# Nanobody substitutions against ATP-binding cassette sub-family F member 3-like

The target is ATP-binding cassette sub-family F member 3-like from Pollicipes pollicipes.

Target sequence, possibly a single domain: MAARIVRDAFPHMDEDLFQYVEGVLDSGEEFESGDDVYEAIGGIVEQVAGDDSEHVVRLLCDRVMAQLRVSAPDGHQVANGGRKRLEGA

Starting nanobody, numbered sequentially like the target: QVQLVESGGGLVQAGGSLTLSCVASGRISGVKNLGWFRQAPGKEREFVAAISTASGSTNYADSVKGRFTISRDDAKNTVYLQMNSLKPEETAVYYCAAGFRRGNVDNAQFYFYWGQGTQVTVSS

Predicted complex (target, then binder):
């Protein structure tokens, strides 16, 4: 589970804080990048990681995103009708 | 850890005004939104207003739009809720809360730190 990456990085993390992070990652929201993960959990993880930890937490969020991609349901594309992210240029 | 302390609650007559304050302290870096929620006896906690710490963008529950104003003093790490034209049904405990993500500002589940609450009583 992707939330385990956060627990493993911070094994003494308060259980309340871990449950919050787990809840956000399991909310059904689709994350597209490590930056999306950072926007969702980065601030709360920095409560444990301490001051000046943004770079470490962003790398952690990249690892979380990588795990979310591996754990995603069978590789169905989200069909958003008419929008193609690679169209143009 | 973030600590949130509300103040400014009290008894006010219907049609009156009241300003609530919430002082945030501790590790407040990473807080994306500061919000106000309220809970009347026997009811679920409901969203009132929120302000983004980055952009200053505000969001309000429909029931309070035009009467309540949320604002922030960055230097004091304080958020305010100006409540005008108060109604008896707005009697509740008002809670300040800190959220750590953009979006979902009206969803209490995405606010991790909460104050103890301040009682607002609006008499007829």

All structures and effects described here come from computational prediction, and none is measured.

## D106Y

D106, in the binder's CDR3, has no consistent contact with the target. Replacing it with tyrosine leaves predicted binding about the same. The aromatic ring finds no partner either, which suggests that the position lies outside the interface. The starting sequence remains the working design.

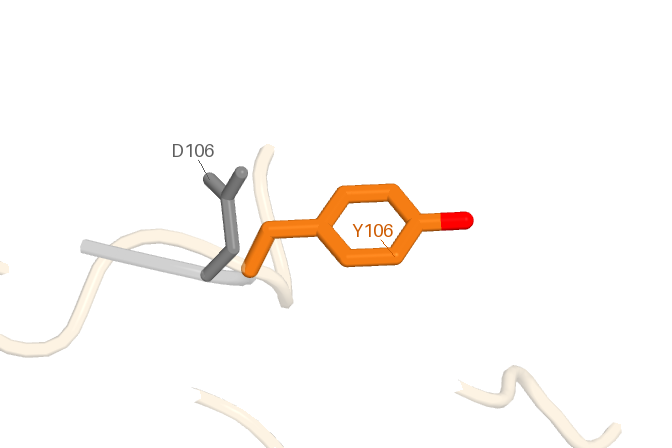
D106Y, with the old side chain in gray and the new one in orange; target residues, blue in close-ups, are too distant to appear here. The close-ups each come from a single predicted structure, whose polar contacts are dashed; the discussion ignores those that don't recur across predictions.

## R101M

In CDR3, R101 forms a salt bridge with target E29 and rests against target A40. With methionine here, predicted binding is weaker, and the variant is dropped. It cannot be placed reliably on the target. Methionine is long and flexible but uncharged, so losing the pairing with E29 is a likely cause.

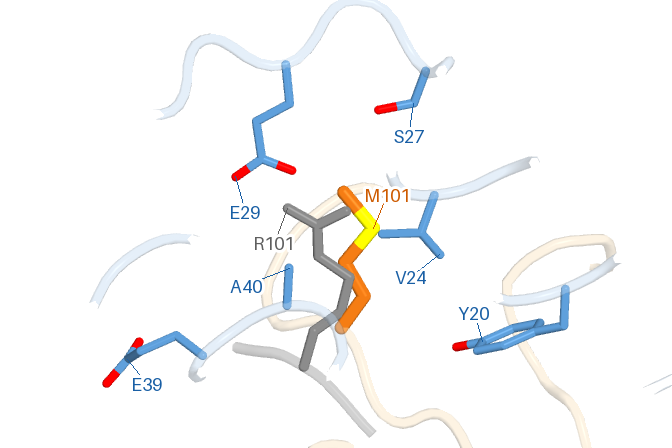
R101M beside target Y20, V24, S27, E29, E39 and A40.

## R101D/F110G

This variant changes R101, the partner of target E29 and A40, along with CDR3 residue F110, which only grazes target Y20. Predicted binding weakens, and neither substitution is kept. No dependable binding pose emerges. Aspartate would bring a negative charge to an acidic patch, but its effect cannot be separated from removing the F110 ring.

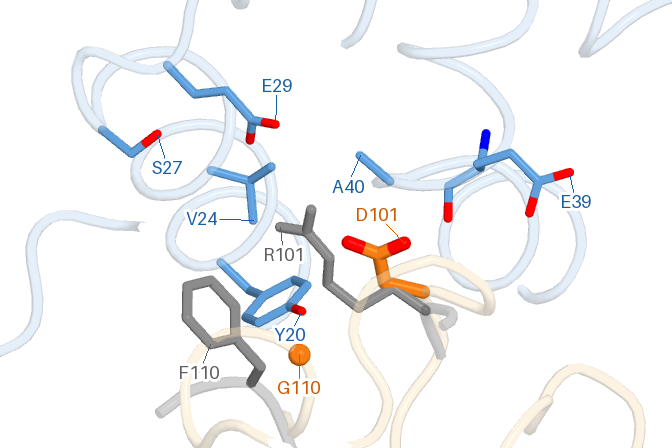
R101D/F110G with nearby target residues, including Y20, E29, E39 and A40.

## Q109G

Q109 in CDR3 makes only glancing contact with target Y20. Predicted binding is essentially unchanged by glycine, which still brushes Y20. The glutamine side chain apparently contributes little, but removing it offers no advantage, so the working design keeps Q109.

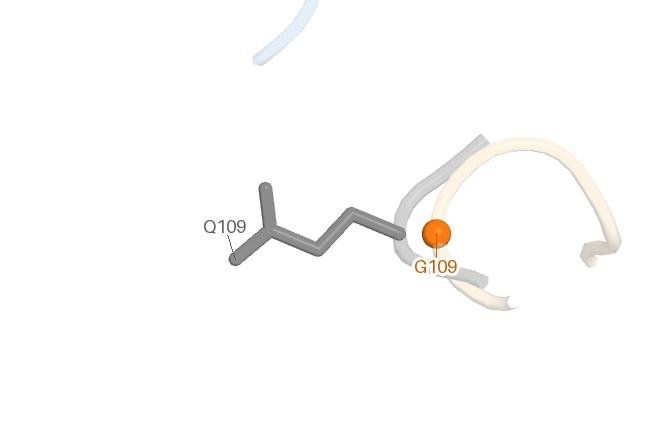
Q109G, with no target residue near enough to be drawn.

## N33A

N33 lies in CDR1 and has no regular partner on the target. Shortening it to alanine makes no appreciable difference to predicted binding. A33 is also out of steady contact, as expected for a position with little part in recognition. The substitution is not carried forward.

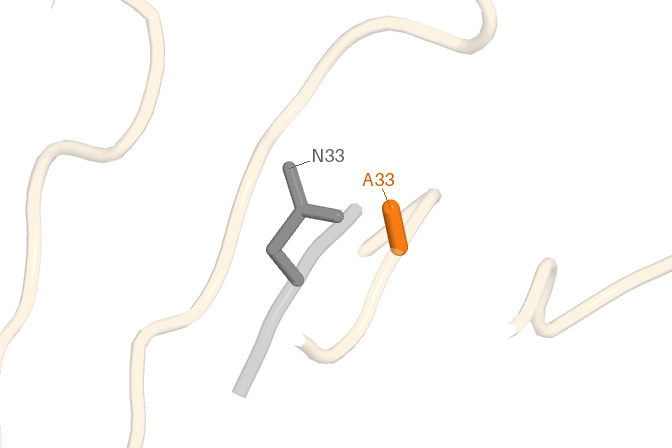
N33A, with no target residue within drawing distance.

## R102P

The binder's R102, in CDR3, forms a salt bridge with target E39. With proline in its place, predicted binding holds about level. P102 lies against E39 without pairing with its charge, so either the salt bridge is dispensable or the new packing makes up for it. The working design retains arginine.

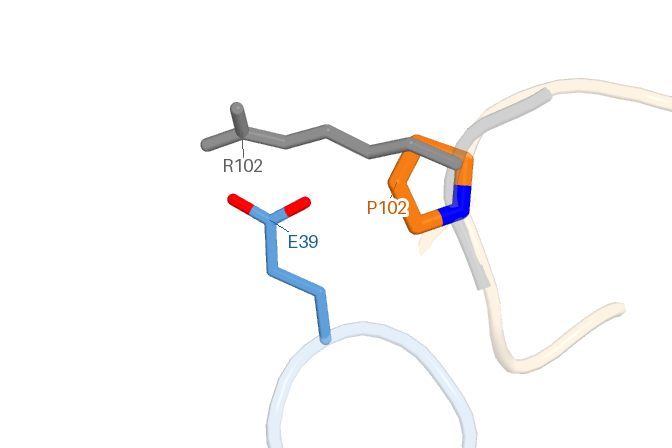
R102P next to target E39.

## R101P

Here proline replaces R101, which pairs with target E29 and touches target A40. The result is weaker predicted binding, so R101 stays. The variant has no trustworthy pose. Proline removes the positive charge and restricts the backbone, and the methionine result suggests that charge loss alone could be enough.

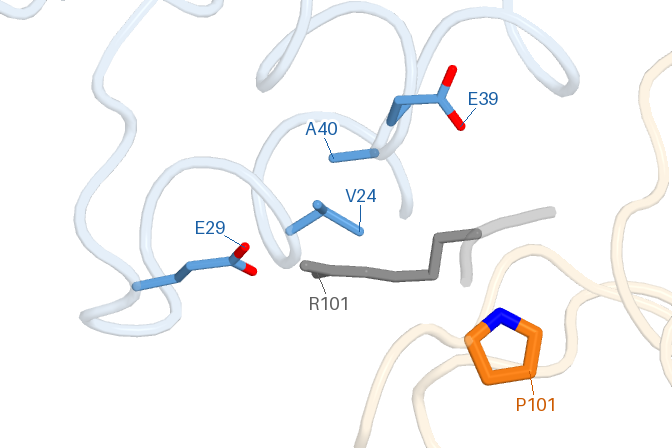
R101P laid onto the working design's pose, with target V24, E29, E39 and A40.

## F110L/F112W

Both of these CDR3 phenylalanines reach the target: F110 skims its Y20, while F112 nestles among its D16, L17, Y20 and I44. Predicted binding is weaker for the pair, which is set aside. The modelled complex is too uncertain to assign contacts. Tryptophan may be too large for the mostly hydrophobic patch that F112 occupies, although F110L could also contribute.

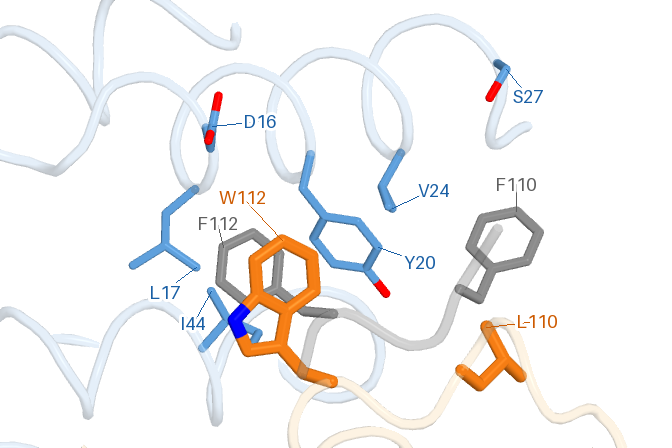
F110L/F112W with target D16, L17, Y20, V24, S27 and I44.

## G103R/N104G

Neither G103 nor N104, neighbors in CDR3, makes a lasting contact with the target. Changing them to arginine and glycine gives stronger predicted binding, and this variant becomes the working design.

R103 forms salt bridges with target E29 and E39, while G104 remains without a partner. Binder R101 now also packs against E39 and pairs with its charge, and binder R102 trades its salt bridge to E39 for a backbone hydrogen bond. Extra positive charge plausibly suits this acidic patch, and glycine may help the loop adjust, but neither substitution is tested alone.

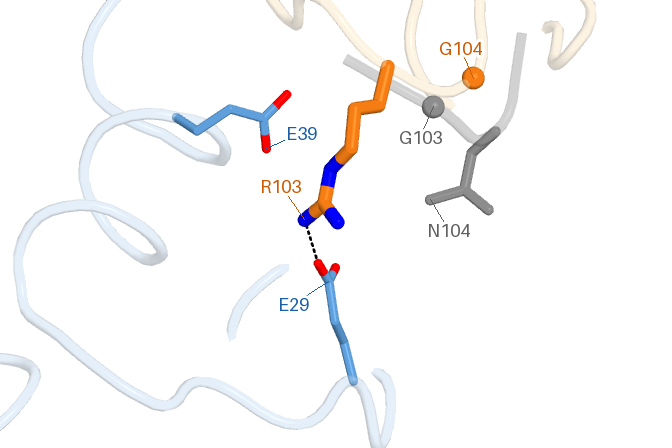
G103R/N104G beside target E29 and E39.

## R101P

In the working design, R101 now forms salt bridges with target E29 and E39 and lies against E39 and A40. Proline in this setting makes predicted binding far weaker and is rejected. Again the binder has no reliable placement. The larger penalty may reflect the more extensive role that R101 has taken on.

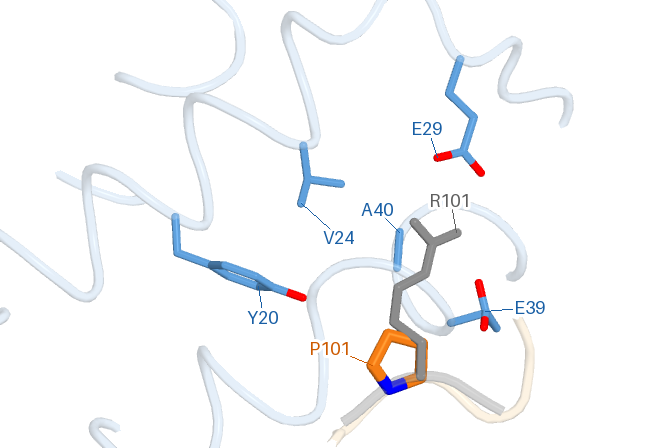
R101P superimposed on the working design's pose, with target Y20, V24, E29, E39 and A40.

## F100Q/R101W

F100 in CDR3 covers G43, I44 and Q47 on a target helix, and the adjacent R101 engages target E29, E39 and A40. Predicted binding falls sharply when both are replaced, so the working design stands. No convincing pose is found. Glutamine gives up an aromatic packing surface and tryptophan gives up a charge, and either loss could be responsible.

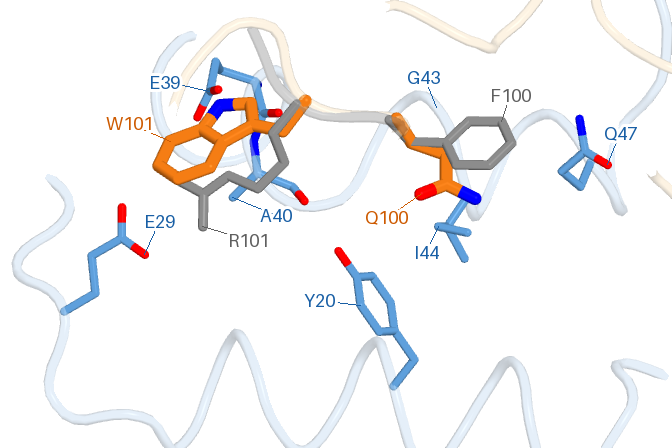
F100Q/R101W laid onto the working design's pose, with target residues including E29, E39, G43, I44 and Q47.

## K32R

K32 in CDR1 has no stable contact with the target. Predicted binding is stronger with arginine, and K32R joins G103R/N104G in the working design.

R32 makes a hydrogen bond to target Y38 and a salt bridge with target E46. Since the charge is unchanged, the gain probably comes from arginine's longer reach and its guanidinium group, a versatile hydrogen bond donor. Elsewhere, binder S29 gains a backbone hydrogen bond to target Q47. Some contacts are given up: binder R27 loses its packing against target Q47 and its salt bridge with target D51, and binder R103 no longer pairs with target E29.

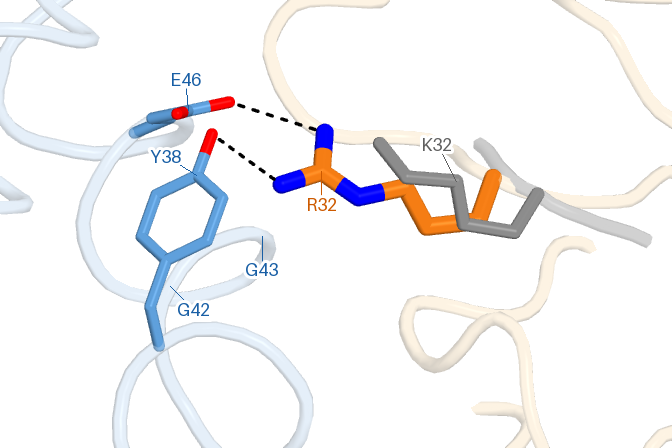
K32R with target Y38, G42, G43 and E46.

## S29R

The binder's S29, in CDR1, has a backbone hydrogen bond to target Q47 and also hydrogen bonds to target D51. Arginine here leaves predicted binding much weaker, and serine is retained. R29 does form a salt bridge with D51 and lies against target E46, G50 and D51, so the new contacts alone do not explain the drop. They may be a poor exchange for serine's close-range hydrogen bonds.

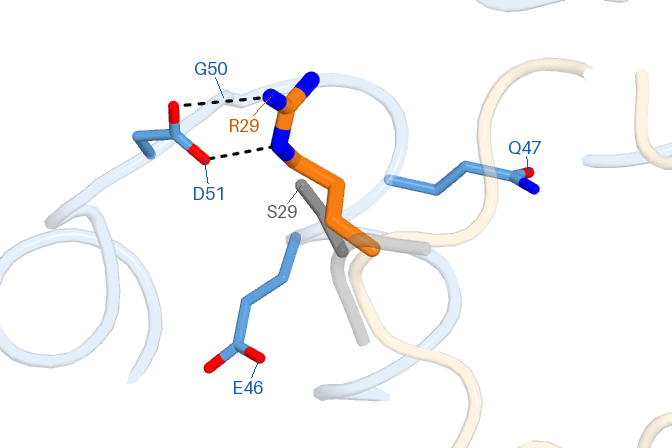
S29R beside target E46, Q47, G50 and D51.

## F100K

This substitution puts lysine in place of the F100 ring, which rests on target G43, I44 and Q47. Predicted binding is far weaker, and F100 stays. The variant settles into no dependable pose. A flexible, charged side chain is probably a poor cover for the surface formed by the target's glycine and isoleucine.

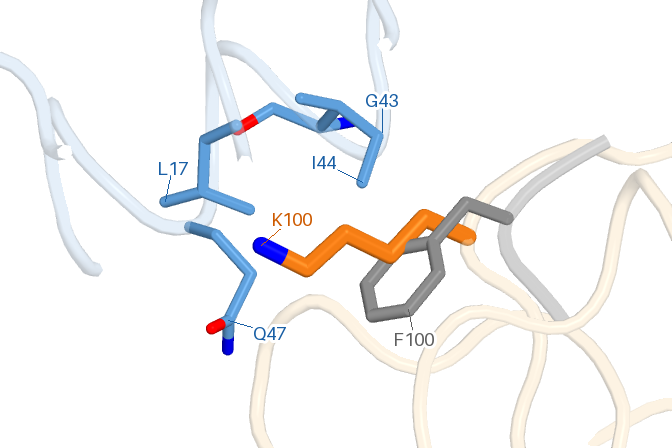
F100K laid onto the working design's pose, with target L17, G43, I44 and Q47.

## R32L/R101Q

Two binder arginines change together: R32, which reaches target Y38 and E46, and R101, which meets target E29, E39 and A40. A large loss of predicted binding follows, and the variant is discarded.

L32 has no steady partner, Q101 keeps only the contact with A40, and the binder shifts. Its R27 and S29 lose backbone hydrogen bonds to target Q47, and S29 also lets go of target D51. Binder R102 gains a backbone-to-backbone hydrogen bond with target E39, while binder R103 pairs with target E29 and touches target D36. These gains apparently cannot replace the lost interactions, though each substitution's share is unknown.

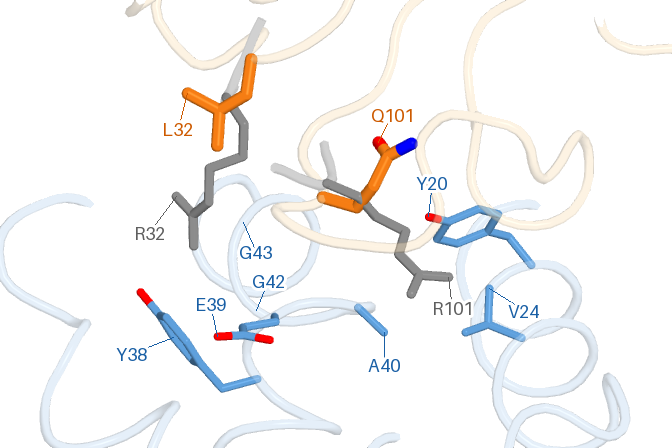
R32L/R101Q with target Y20, V24, Y38, E39, A40, G42 and G43.

## S29K

Lysine replaces binder S29, the hydrogen bond partner of target Q47 and D51. Predicted binding drops steeply, so the working design is unchanged. K29 only brushes target Q47 and D52, and Y113 in CDR3 stops packing against Q47. Together with S29R, this suggests that a long side chain fits poorly here, even when its charge complements the nearby acids.

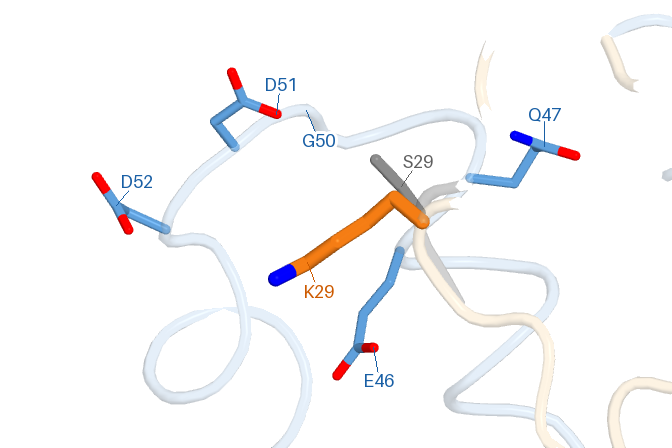
S29K beside target E46, Q47, G50, D51 and D52.

## R101K/R103E

Binder R101 holds salt bridges with target E29 and E39, while binder R103 now lies against E39 and makes a backbone hydrogen bond to it. With lysine and glutamate in their places, predicted binding is much weaker, and both arginines are kept. The pose is too uncertain to interpret. Glutamate is probably repelled by the acidic patch, and lysine may not reproduce arginine's geometry. Whether R101K alone would be tolerated remains open.

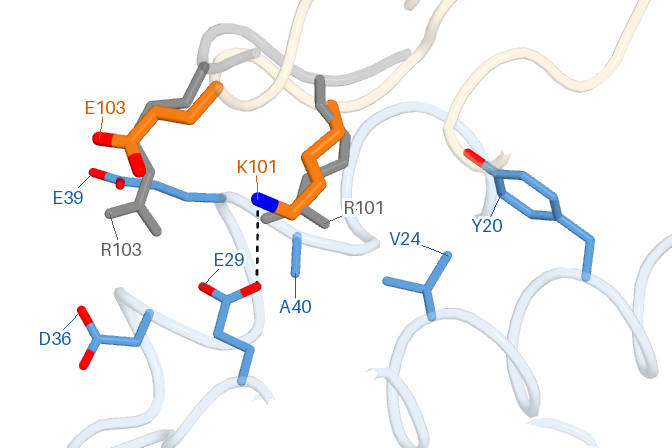
R101K/R103E with target Y20, V24, E29, D36, E39 and A40.

## S29Y/R101Y

Tyrosines replace both S29, which bonds to target Q47 and D51, and R101, which pairs with target E29 and E39. The variant shows far weaker predicted binding and is not adopted.

Y29 makes no consistent contact. In a shifted pose, Y101 hydrogen bonds to target E29 and lies against target E29, F31, D36, E39 and A40. Binder R32 gains a salt bridge with target E39, and binder R102 pairs with target D36 and E39. However, hydrogen bonding is lost between binder R27 and target Q47, and between R32 and target Y38. Disturbing CDR1 may outweigh the new contacts, but neither tyrosine can be singled out.

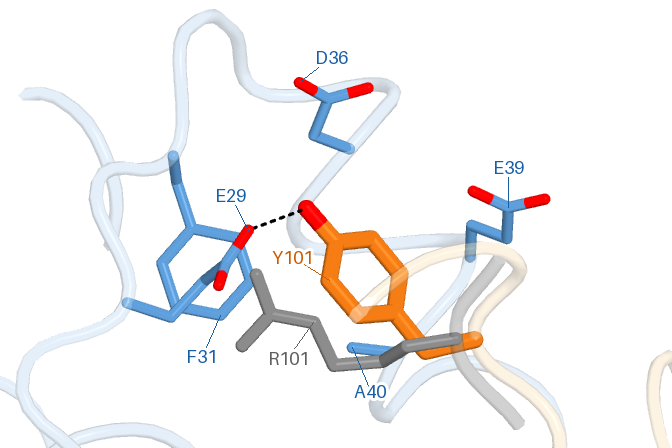
R101Y, with the earlier binder laid onto the new pose, beside target E29, F31, D36, E39 and A40.

## The final design and what the target favors

The best design overall carries K32R/G103R/N104G. Its predicted binding is far stronger than that of the starting nanobody, and its interface is modelled with moderate confidence.

Final sequence: QVQLVESGGGLVQAGGSLTLSCVASGRISGVRNLGWFRQAPGKEREFVAAISTASGSTNYADSVKGRFTISRDDAKNTVYLQMNSLKPEETAVYYCAAGFRRRGVDNAQFYFYWGQGTQVTVSS

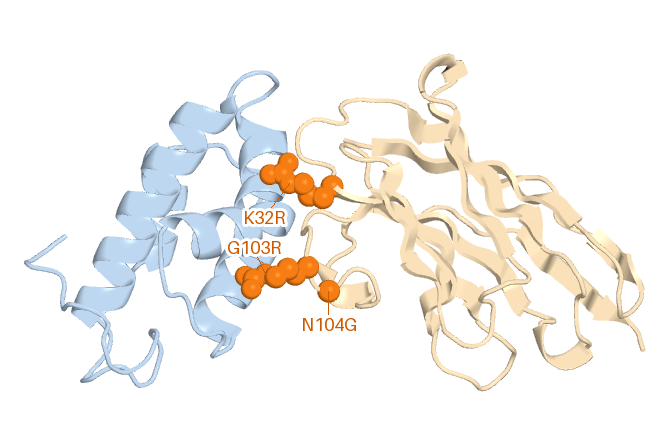
The whole final complex, with the target in pale blue, the binder in pale orange and side chains that differ from the start as orange spheres.

The predictions favor arginines placed where they can reach the target's acidic side chains. Binder R101 faces target E29 and E39, and every variant that replaces it has weaker predicted binding. Binder R103, introduced together with G104, adds contact at target E39. At binder position 32, arginine is preferred to lysine and reaches target Y38 and E46.

They also favor keeping phenylalanine at binder position 100, over target G43, I44 and Q47, and at 112, against target D16, L17, Y20 and I44, although the evidence for 112 comes from a paired substitution. A small, hydrogen-bonding serine suits binder position 29, which joins binder R27 and Y113, both untested, in bonding to target Q47. The substitutions tried at binder positions 33, 102, 106 and 109 make little difference in the starting design.

The changes to avoid, on these predictions, are removing the positive charge at binder position 101, putting lysine at 100 and placing long side chains at 29. Acidic residues at 101 or 103 and a larger ring at 112 also look unfavorable, though they appear only alongside other substitutions.